User: The target is a bacterial protein annotated as a calcium/calmodulin dependent protein kinase II association-domain protein.

Its sequence: MKYDQEISALFDAWNEAIQSGDPDRVTALYAFNGILLPTVSNQVRHNHAEIRDYFVHFLAKKPKGTINESNIRVYNDIAINSGVYTFDFSPPDGEPFSVTGRFTYVYQWFGDHWLIIEHHSSMMPEK

The starting minibinder, 63 residues long: PPLTPREEAVFDFYDGAYAQARRAGSSDARAQEIALRALMAFLPEYSDDESRELFERWARRRQ

Computed backbone of the complex, before any changes:
């Protein structure tokens, strides 16, 4: 797909934002009415305030993401990236560890940039 | 006492994170610590103390 590198770069930007330690930076990558379905939290996040609150906690463990599998499809002004990612955590008070999960990011084009309109994360099943 | 549905979901997460770590080659002790730390990273609604309390219940029931 001619847009694969462009959409893949959106994950890289998200990943840089979570590594920055600044929850406002990662929140800005979501549409104002974007939806986040976190891996474990049973609370869907429906707006910037709720998304920011999630990332305040998540960033404290110093996450860094790596894509293990990516499947990009683009439909006019909508792009979908689904696959498997691994988070490496470097908590200040413990040894580093990793967790693998599955993701879907849905992006929408707003005339001059892409924003996340949906983000679902789930634990990789191990059985 | 029986687990609440929320506690069951946390136990399921601990099982999954533990299994993932064991498949990746971690020792039993390290995989248990990874499960605890992973929950702390992914569940902002629980304090560290709440996570540890449920972790210890999970670890006991596994044995």
């Amino acid at each position: 797909m001619k847009y694969d590198q462009e959409i893949s770069a959106l994950f890289d930007a998200w990943n840089e934002a979570i590594q920055s330690g600044d929850p406002d930076r990662v929140t800005a990558l979501y549409a104002f009415n974007g939806i986040l379905l976190p891996t474990v939290s049973n609370q869907v996040r429906h707006n910037h305030a709720e998304i920011r609150d999630y990332f305040v906690h998540f960033l404290a463990k110093k996450p860094k993401g790596t894509i293990n599998e990516s499947n990009i499809r683009v439909y006019n002004d909508i792009a979908i990236n689904s696959g498997v990612y691994t988070f490496d955590f470097s908590p200040p008070d413990g040894e580093p560890f990793s967790v693998t999960g599955r993701f879907t990011y849905v992006y929408q084009w707003f005339g001059d940039h892409w924003l996340i309109i949906e983000h679902h994360s789930s634990m990789m099943p191990e059985k | 006492p029986p687990l609440t549905p929320r506690e069951e979901a946390v136990f399921d997460f601990y099982d999954g994170a533990y299994a993932q770590a064991r498949r990746a080659g971690s020792s039993d002790a390290r995989a248990q610590e990874i499960a605890l730390r992973a929950l702390m990273a992914f569940l902002p609604e629980y304090s560290d103390d709440e996570s540890r309390e449920l972790f210890e219940r999970w670890a006991r029931r596994r044995q």

Where does the binder sit?

Advisor: On a site formed by the target's helical Tyr54, His57, Phe58 and Lys61, strands carrying Phe89, Phe97, Val99 and Thr100, and loops around Val40, Pro96 and Met123. All structures and effects here are computed, not measured. Each mutant is built on the incumbent, the best design so far, and its mutations carry forward only if it wins.

User: The binder's Ala9 has no steady contact, Ala17 grazes target Met123, and Arg30 hydrogen-bonds to the backbone of target Pro96. If we make A9M, A17V and R30K, do we lose affinity?

Advisor: Yes, predicted affinity falls sharply. Met9 packs on target Val40, Val17 on Met123, and Lys30 forms a salt bridge with Glu95. Losing the Pro96 bond and binder Arg37's salt bridge to target Asp93 may outweigh those gains.

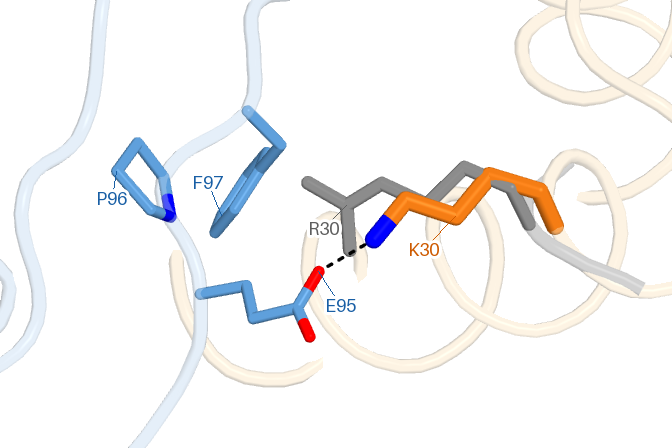
R30K beside target Glu95, Pro96 and Phe97, with the old side chain gray, the new one orange and target residues blue. Only one of the repeated predictions is pictured each time, with dashes for its possible hydrogen bonds; a bond that most other predictions lack is treated as absent in the text.

User: Binder Phe13 packs on target Val40 and Met123, Ala17 brushes Met123, and Pro44 rests on Tyr54 and His57. Would I regret ordering F13N, A17E and P44K, binding-wise?

Advisor: Probably; predicted binding gets much worse, with no reliable pose. Polar side chains likely suit these greasy contacts poorly.

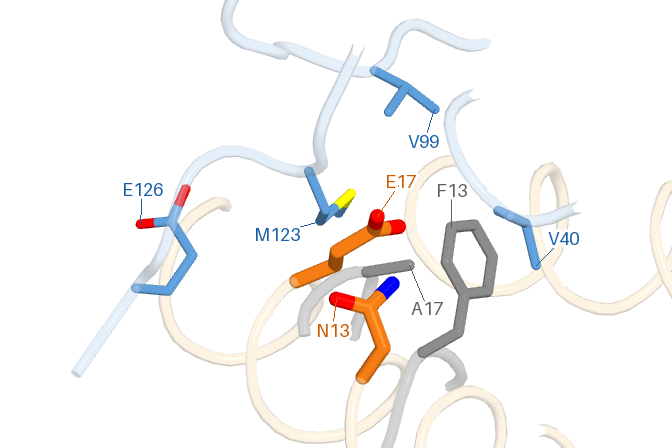
F13N and A17E overlaid on the earlier pose, near target Val40, Val99 and Met123.

User: Binder Gln20 hydrogen-bonds to target Glu126 and the Thr100 backbone. Ala41 touches target Lys61 and Phe89, while Phe42 nestles among Thr39, Val40, Phe58, Phe89 and Val99. Do Q20T, A41Y and F42L leave affinity intact?

Advisor: No, expected affinity drops steeply, and the placement is uncertain. Threonine may lack the reach, tyrosine may crowd its neighbors, and leucine may underfill the pocket.

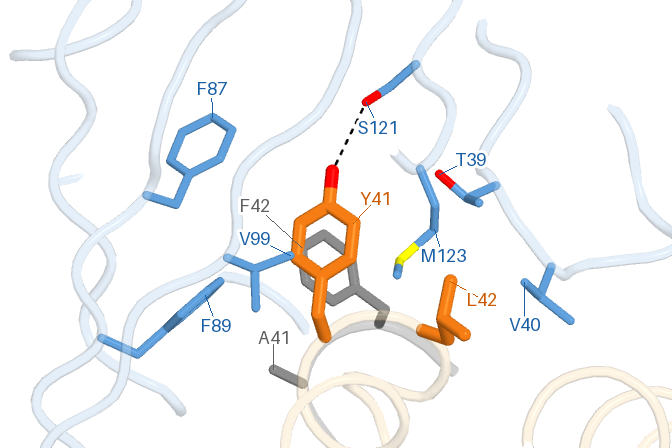
F42L and A41Y among target Thr39, Val40, Phe89 and Val99.

User: Binder Ala38 lightly touches target Phe97 and Val99, and Met40 just reaches Lys61. Do A38V and M40E cost affinity?

Advisor: Yes, heavily, in the prediction. No dependable pose emerges to explain it, though branched valine may fit badly against the target's strands.

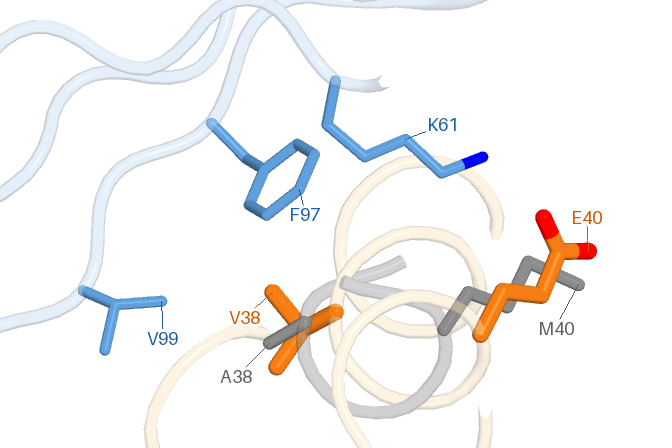
A38V and M40E near target Lys61, Phe97 and Val99.

User: Binder Arg6 grazes target Asn42, Arg30 bonds to Pro96, Ala41 meets Lys61 and Phe89, and Asp48 has no steady partner. Would I regret R6K, R30K, A41S and D48Y?

Advisor: Probably; modelled binding is far weaker, without a trustworthy pose. R30K again accompanies a loss, so arginine's guanidinium may matter, but it is not isolated.

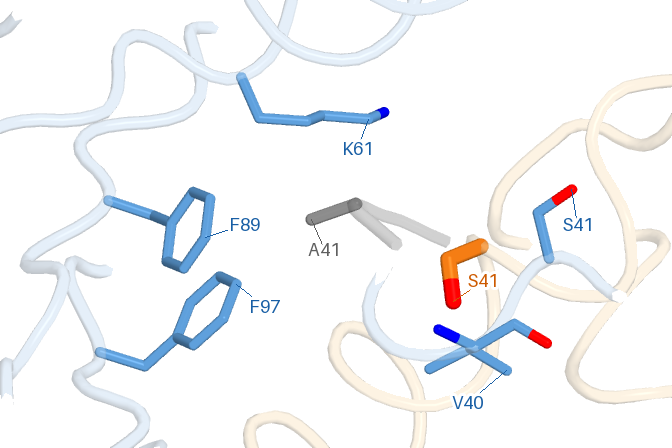
A41S overlaid on the earlier pose, near target Lys61, Phe89 and Phe97.

User: Does affinity survive R30T, A41V and F42Y, which alter the binder's bond to target Pro96 and its packing around Phe89?

Advisor: No, predicted affinity plunges and the pose is unresolved. Threonine is probably too short to reach Pro96, and the largely nonpolar pocket may reject tyrosine's hydroxyl.

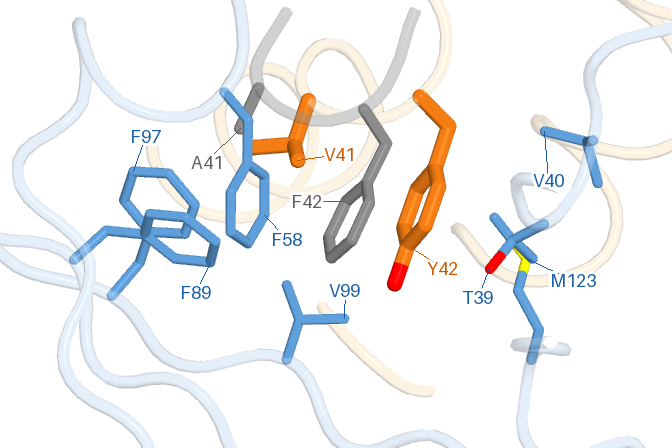
F42Y and A41V among target Val40, Phe58, Phe89 and Val99.

User: Binder Arg23 forms a salt bridge with target Glu126, and Leu43 packs on Val40 and Ser41. Ala17 and Leu39 skim target Met123 and Val40, respectively. If we make A17G, R23L, L39A and L43A, do we lose affinity?

Advisor: Yes, a large loss is predicted, with no credible pose. Leucine cannot pair with glutamate, and the other mutations shed nonpolar surface, so several causes are plausible.

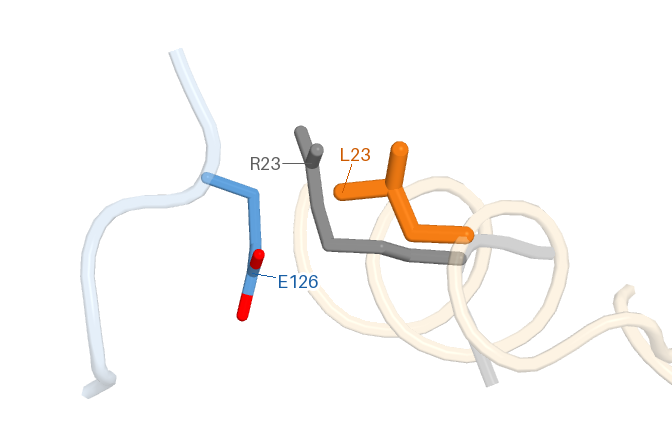
R23L overlaid on the earlier pose, beside target Glu126.

User: Binder Arg6 hardly touches target Asn42, and Gly16 only skims Met123 and Glu126. Are R6Q and G16S something I'd regret ordering?

Advisor: No, they improve predicted binding, and this becomes the incumbent. Gln6 packs on and hydrogen-bonds to target Asn42. Ser16 packs on target Met123 and bonds to the Met124 and Glu126 backbones, while binder Asp12 also gains contact with Met123. Serine's small hydroxyl seems suited to exposed backbone, though either mutation could be responsible.

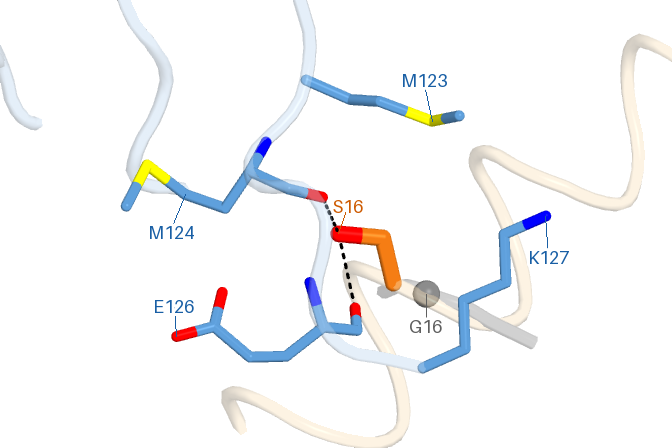
G16S beside target Met123, Met124, Glu126 and Lys127.

User: Binder Asp12 now has a salt bridge to target Lys127, which Ala19 also touches. Ala38 grazes target Phe97 and Val99, and Phe42 fills its pocket. Do D12L, A19S, A38S and F42Y leave affinity intact?

Advisor: No, computed affinity drops a long way, and no firm pose remains. Removing a charge pair while putting hydroxyls against nonpolar surfaces is a plausible cause.

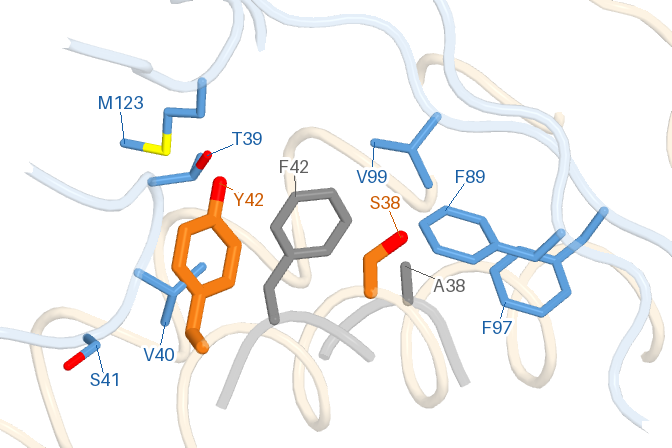
F42Y and A38S overlaid on the earlier pose, near target Phe89, Phe97 and Val99.

User: Binder Ser16 bonds to the target backbone, Leu43 now just brushes Val40 and His57, and Asp49 has no steady contact. Do we lose affinity with S16G, L43N and D49E?

Advisor: Yes, predicted affinity falls. Asn43 packs on target Val40, Glu49 stays unengaged, and binder Phe42 gains contacts with target Tyr54 and Phe87. But Gly16 loses serine's hydrogen bonds, and binder Asp12 leaves target Met123. That mirrors the earlier gain, suggesting serine matters.

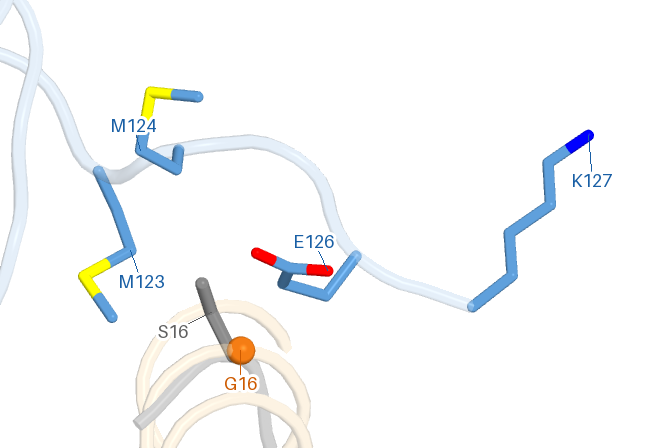
S16G beside target Met123, Met124 and Glu126.

User: Binder Pro44 lies on target Ser41, Tyr54 and His57, and Glu45 bonds to Ser41 and pairs with Arg45. Ser16 holds the target backbone near Met124. Would I regret S16R, P44T and E45T?

Advisor: Probably; expected binding is much worse, with no convincing pose. Arginine may be too bulky for serine's niche, and the threonines give up proline's rigidity and glutamate's charge.

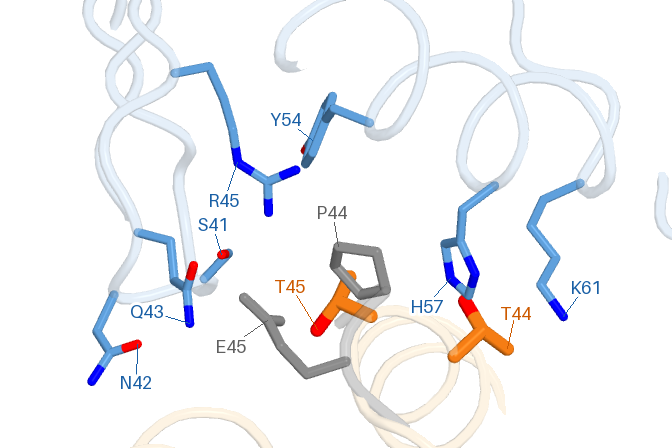
E45T and P44T overlaid on the earlier pose, near target Ser41, Arg45, Tyr54 and His57.

User: Binder Ala9 lacks a steady contact, Asp15 packs on target Lys127, Met40's backbone bonds to His57, and Leu43 brushes Val40 and His57. Do A9K, D15S, M40E and L43N preserve affinity?

Advisor: Predicted affinity actually increases, giving a new incumbent. Ser15 and Glu40 keep their predecessors' contacts. Binder Lys9, Asn43 and Leu39 now pack on target Val40, though Phe42 loses it and Arg37 approaches the like-charged target Lys61. Better coverage of Val40 may explain the gain. M40E and L43N appear tolerable here, casting suspicion on their earlier companions, A38V and S16G.

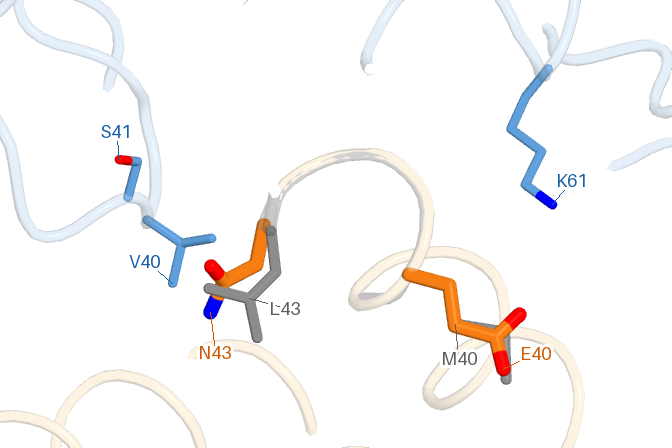
L43N and M40E near target Val40, Ser41 and Lys61.

User: Binder Ser15 touches target Lys127, Arg30 bonds to Pro96, Pro44 rests on Tyr54 and His57, and Glu45 holds Ser41, Asn42 and Arg45. If we make S15T, R30Y, P44A and E45Q, does affinity fall?

Advisor: Yes, greatly, by prediction, and the pose is doubtful. Glutamine cannot keep the salt bridge, and the arginine bond and proline packing may go too.

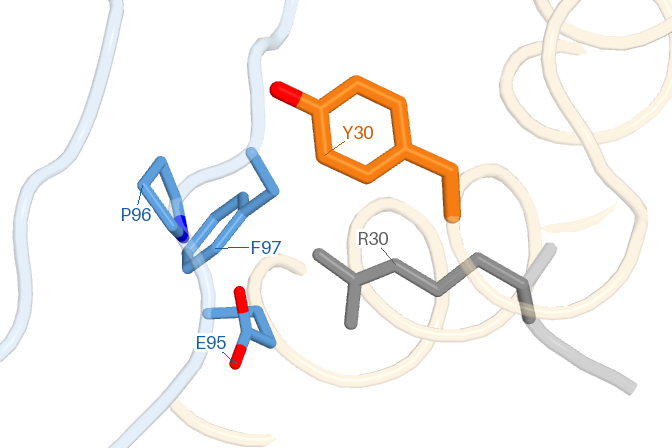
R30Y overlaid on the earlier pose, near target Glu95, Pro96 and Phe97.

User: Binder Ala17, Ala29 and Glu50 have no steady target contacts. Would I regret ordering A17V, A29P and E50T?

Advisor: No, modelled binding improves, and this becomes the incumbent. Val17 packs on target Val99 and binder Lys9 adds Met123, while Pro29 and Thr50 stay off the interface. Extra nonpolar packing is a likely reason, but A17V also appeared in the first losing mutant, so context may matter.

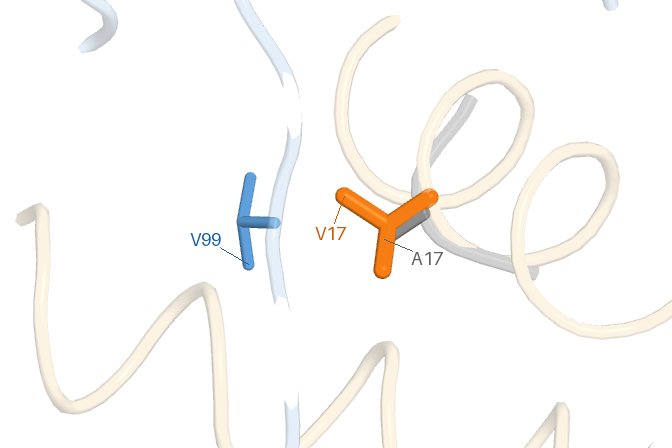
A17V beside target Val99.

User: Binder Arg23 pairs with target Glu126 and Glu45 with Arg45. Ala38 grazes target Phe97 and Val99, and Glu40's backbone bonds to His57. Do R23N, A38W, E40Y and E45S leave affinity intact?

Advisor: No, predicted affinity drops severely, leaving no clear pose. The mutations remove those charge pairs, and tryptophan may not fit where alanine sits.

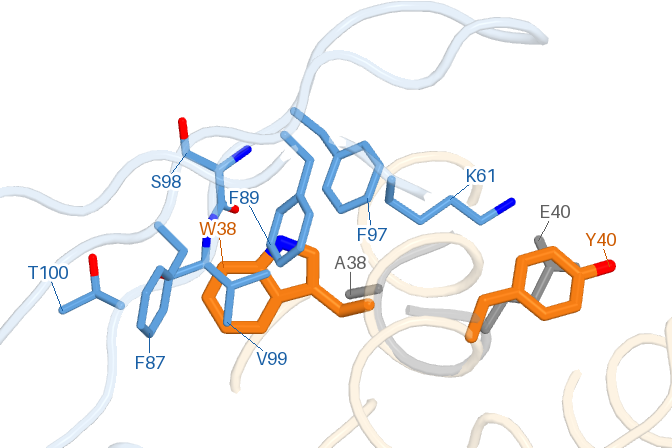
A38W and E40Y overlaid on the earlier pose, near target Lys61, Phe89, Phe97 and Val99.

User: Binder Arg37 packs on target Phe97, and Pro44 on Tyr54 and His57. Do R37A and P44I cost affinity?

Advisor: Yes, the computed loss is large. Ala37 still touches target Phe97, but Ile44 trades the aromatic rings for Val40. Binder Lys9 and Leu39 lose packing, despite new contacts from Gln6, Arg30 and Glu40. Proline may hold the loop in shape, since every mutant replacing it fares badly.

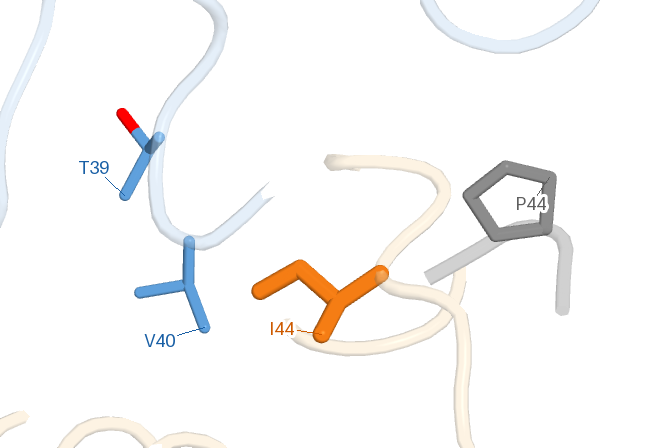
P44I near target Thr39 and Val40, with the old binder overlaid on the new pose.

User: Binder Leu39 packs on target Val40, and Phe42 on Thr39, Phe58, Phe89 and Val99. Would I regret L39Q and F42R?

Advisor: Probably; predicted binding is far worse, with no settled pose. Burying a charge in that pocket is likely costly, and glutamine offers less nonpolar surface than leucine.

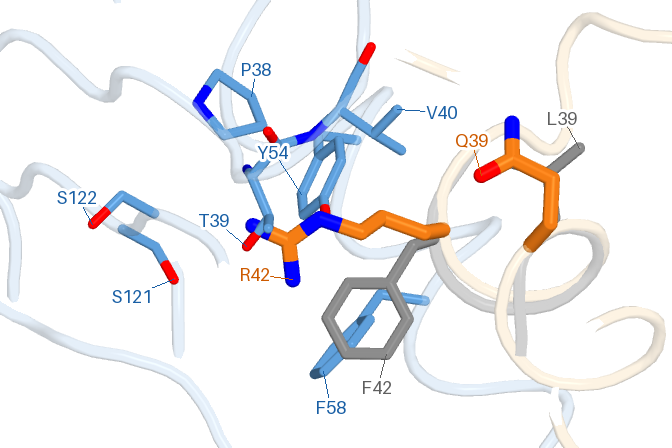
F42R and L39Q overlaid on the earlier pose, near target Thr39, Val40, Tyr54 and Phe58.

User: Which design is best overall?

Advisor: The one carrying R6Q, A9K, D15S, G16S, A17V, A29P, M40E, L43N and E50T. Its interface is confidently modelled, and its predicted binding is far better than the start's.

Its sequence: PPLTPQEEKVFDFYSSVYAQARRAGSSDPRAQEIALRALEAFNPEYSDDTSRELFERWARRRQ

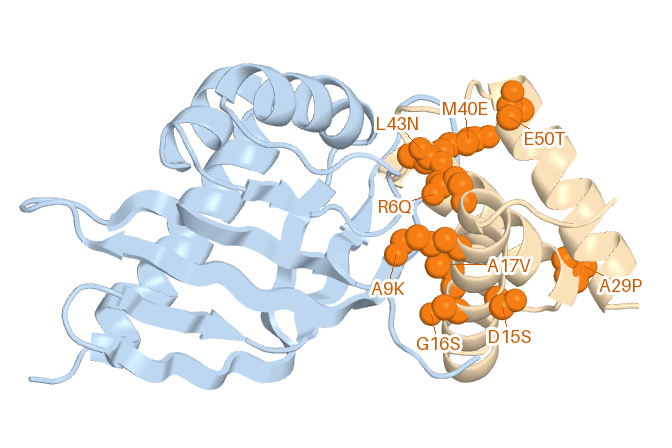
The final complex, with the target pale blue, the binder pale orange and changed side chains as orange spheres.

User: What does this target want from a binder?

Advisor: The predictions favor a nonpolar center: binder Phe42 against target Phe58, Phe89 and Val99, Phe13 across Val40 and Met123, Val17 on Val99, and Pro44 on Tyr54 and His57. Binder positions 38 and 41 appear to suit alanine, and Lys9, Leu39 and Asn43 help cover target Val40.

Around that, they favor polar groups of suitable reach. Binder Gln6, Ser16, Gln20 and Arg30 bond to the target backbone, while Asp12, Arg23 and Glu45 pair with target Lys127, Glu126 and Arg45, respectively.

They disfavor replacing binder Phe42 or Pro44, adding bulk or polarity at 38 and 41, and removing those charge pairs. Because mutations always come in groups, each positional preference remains an inference.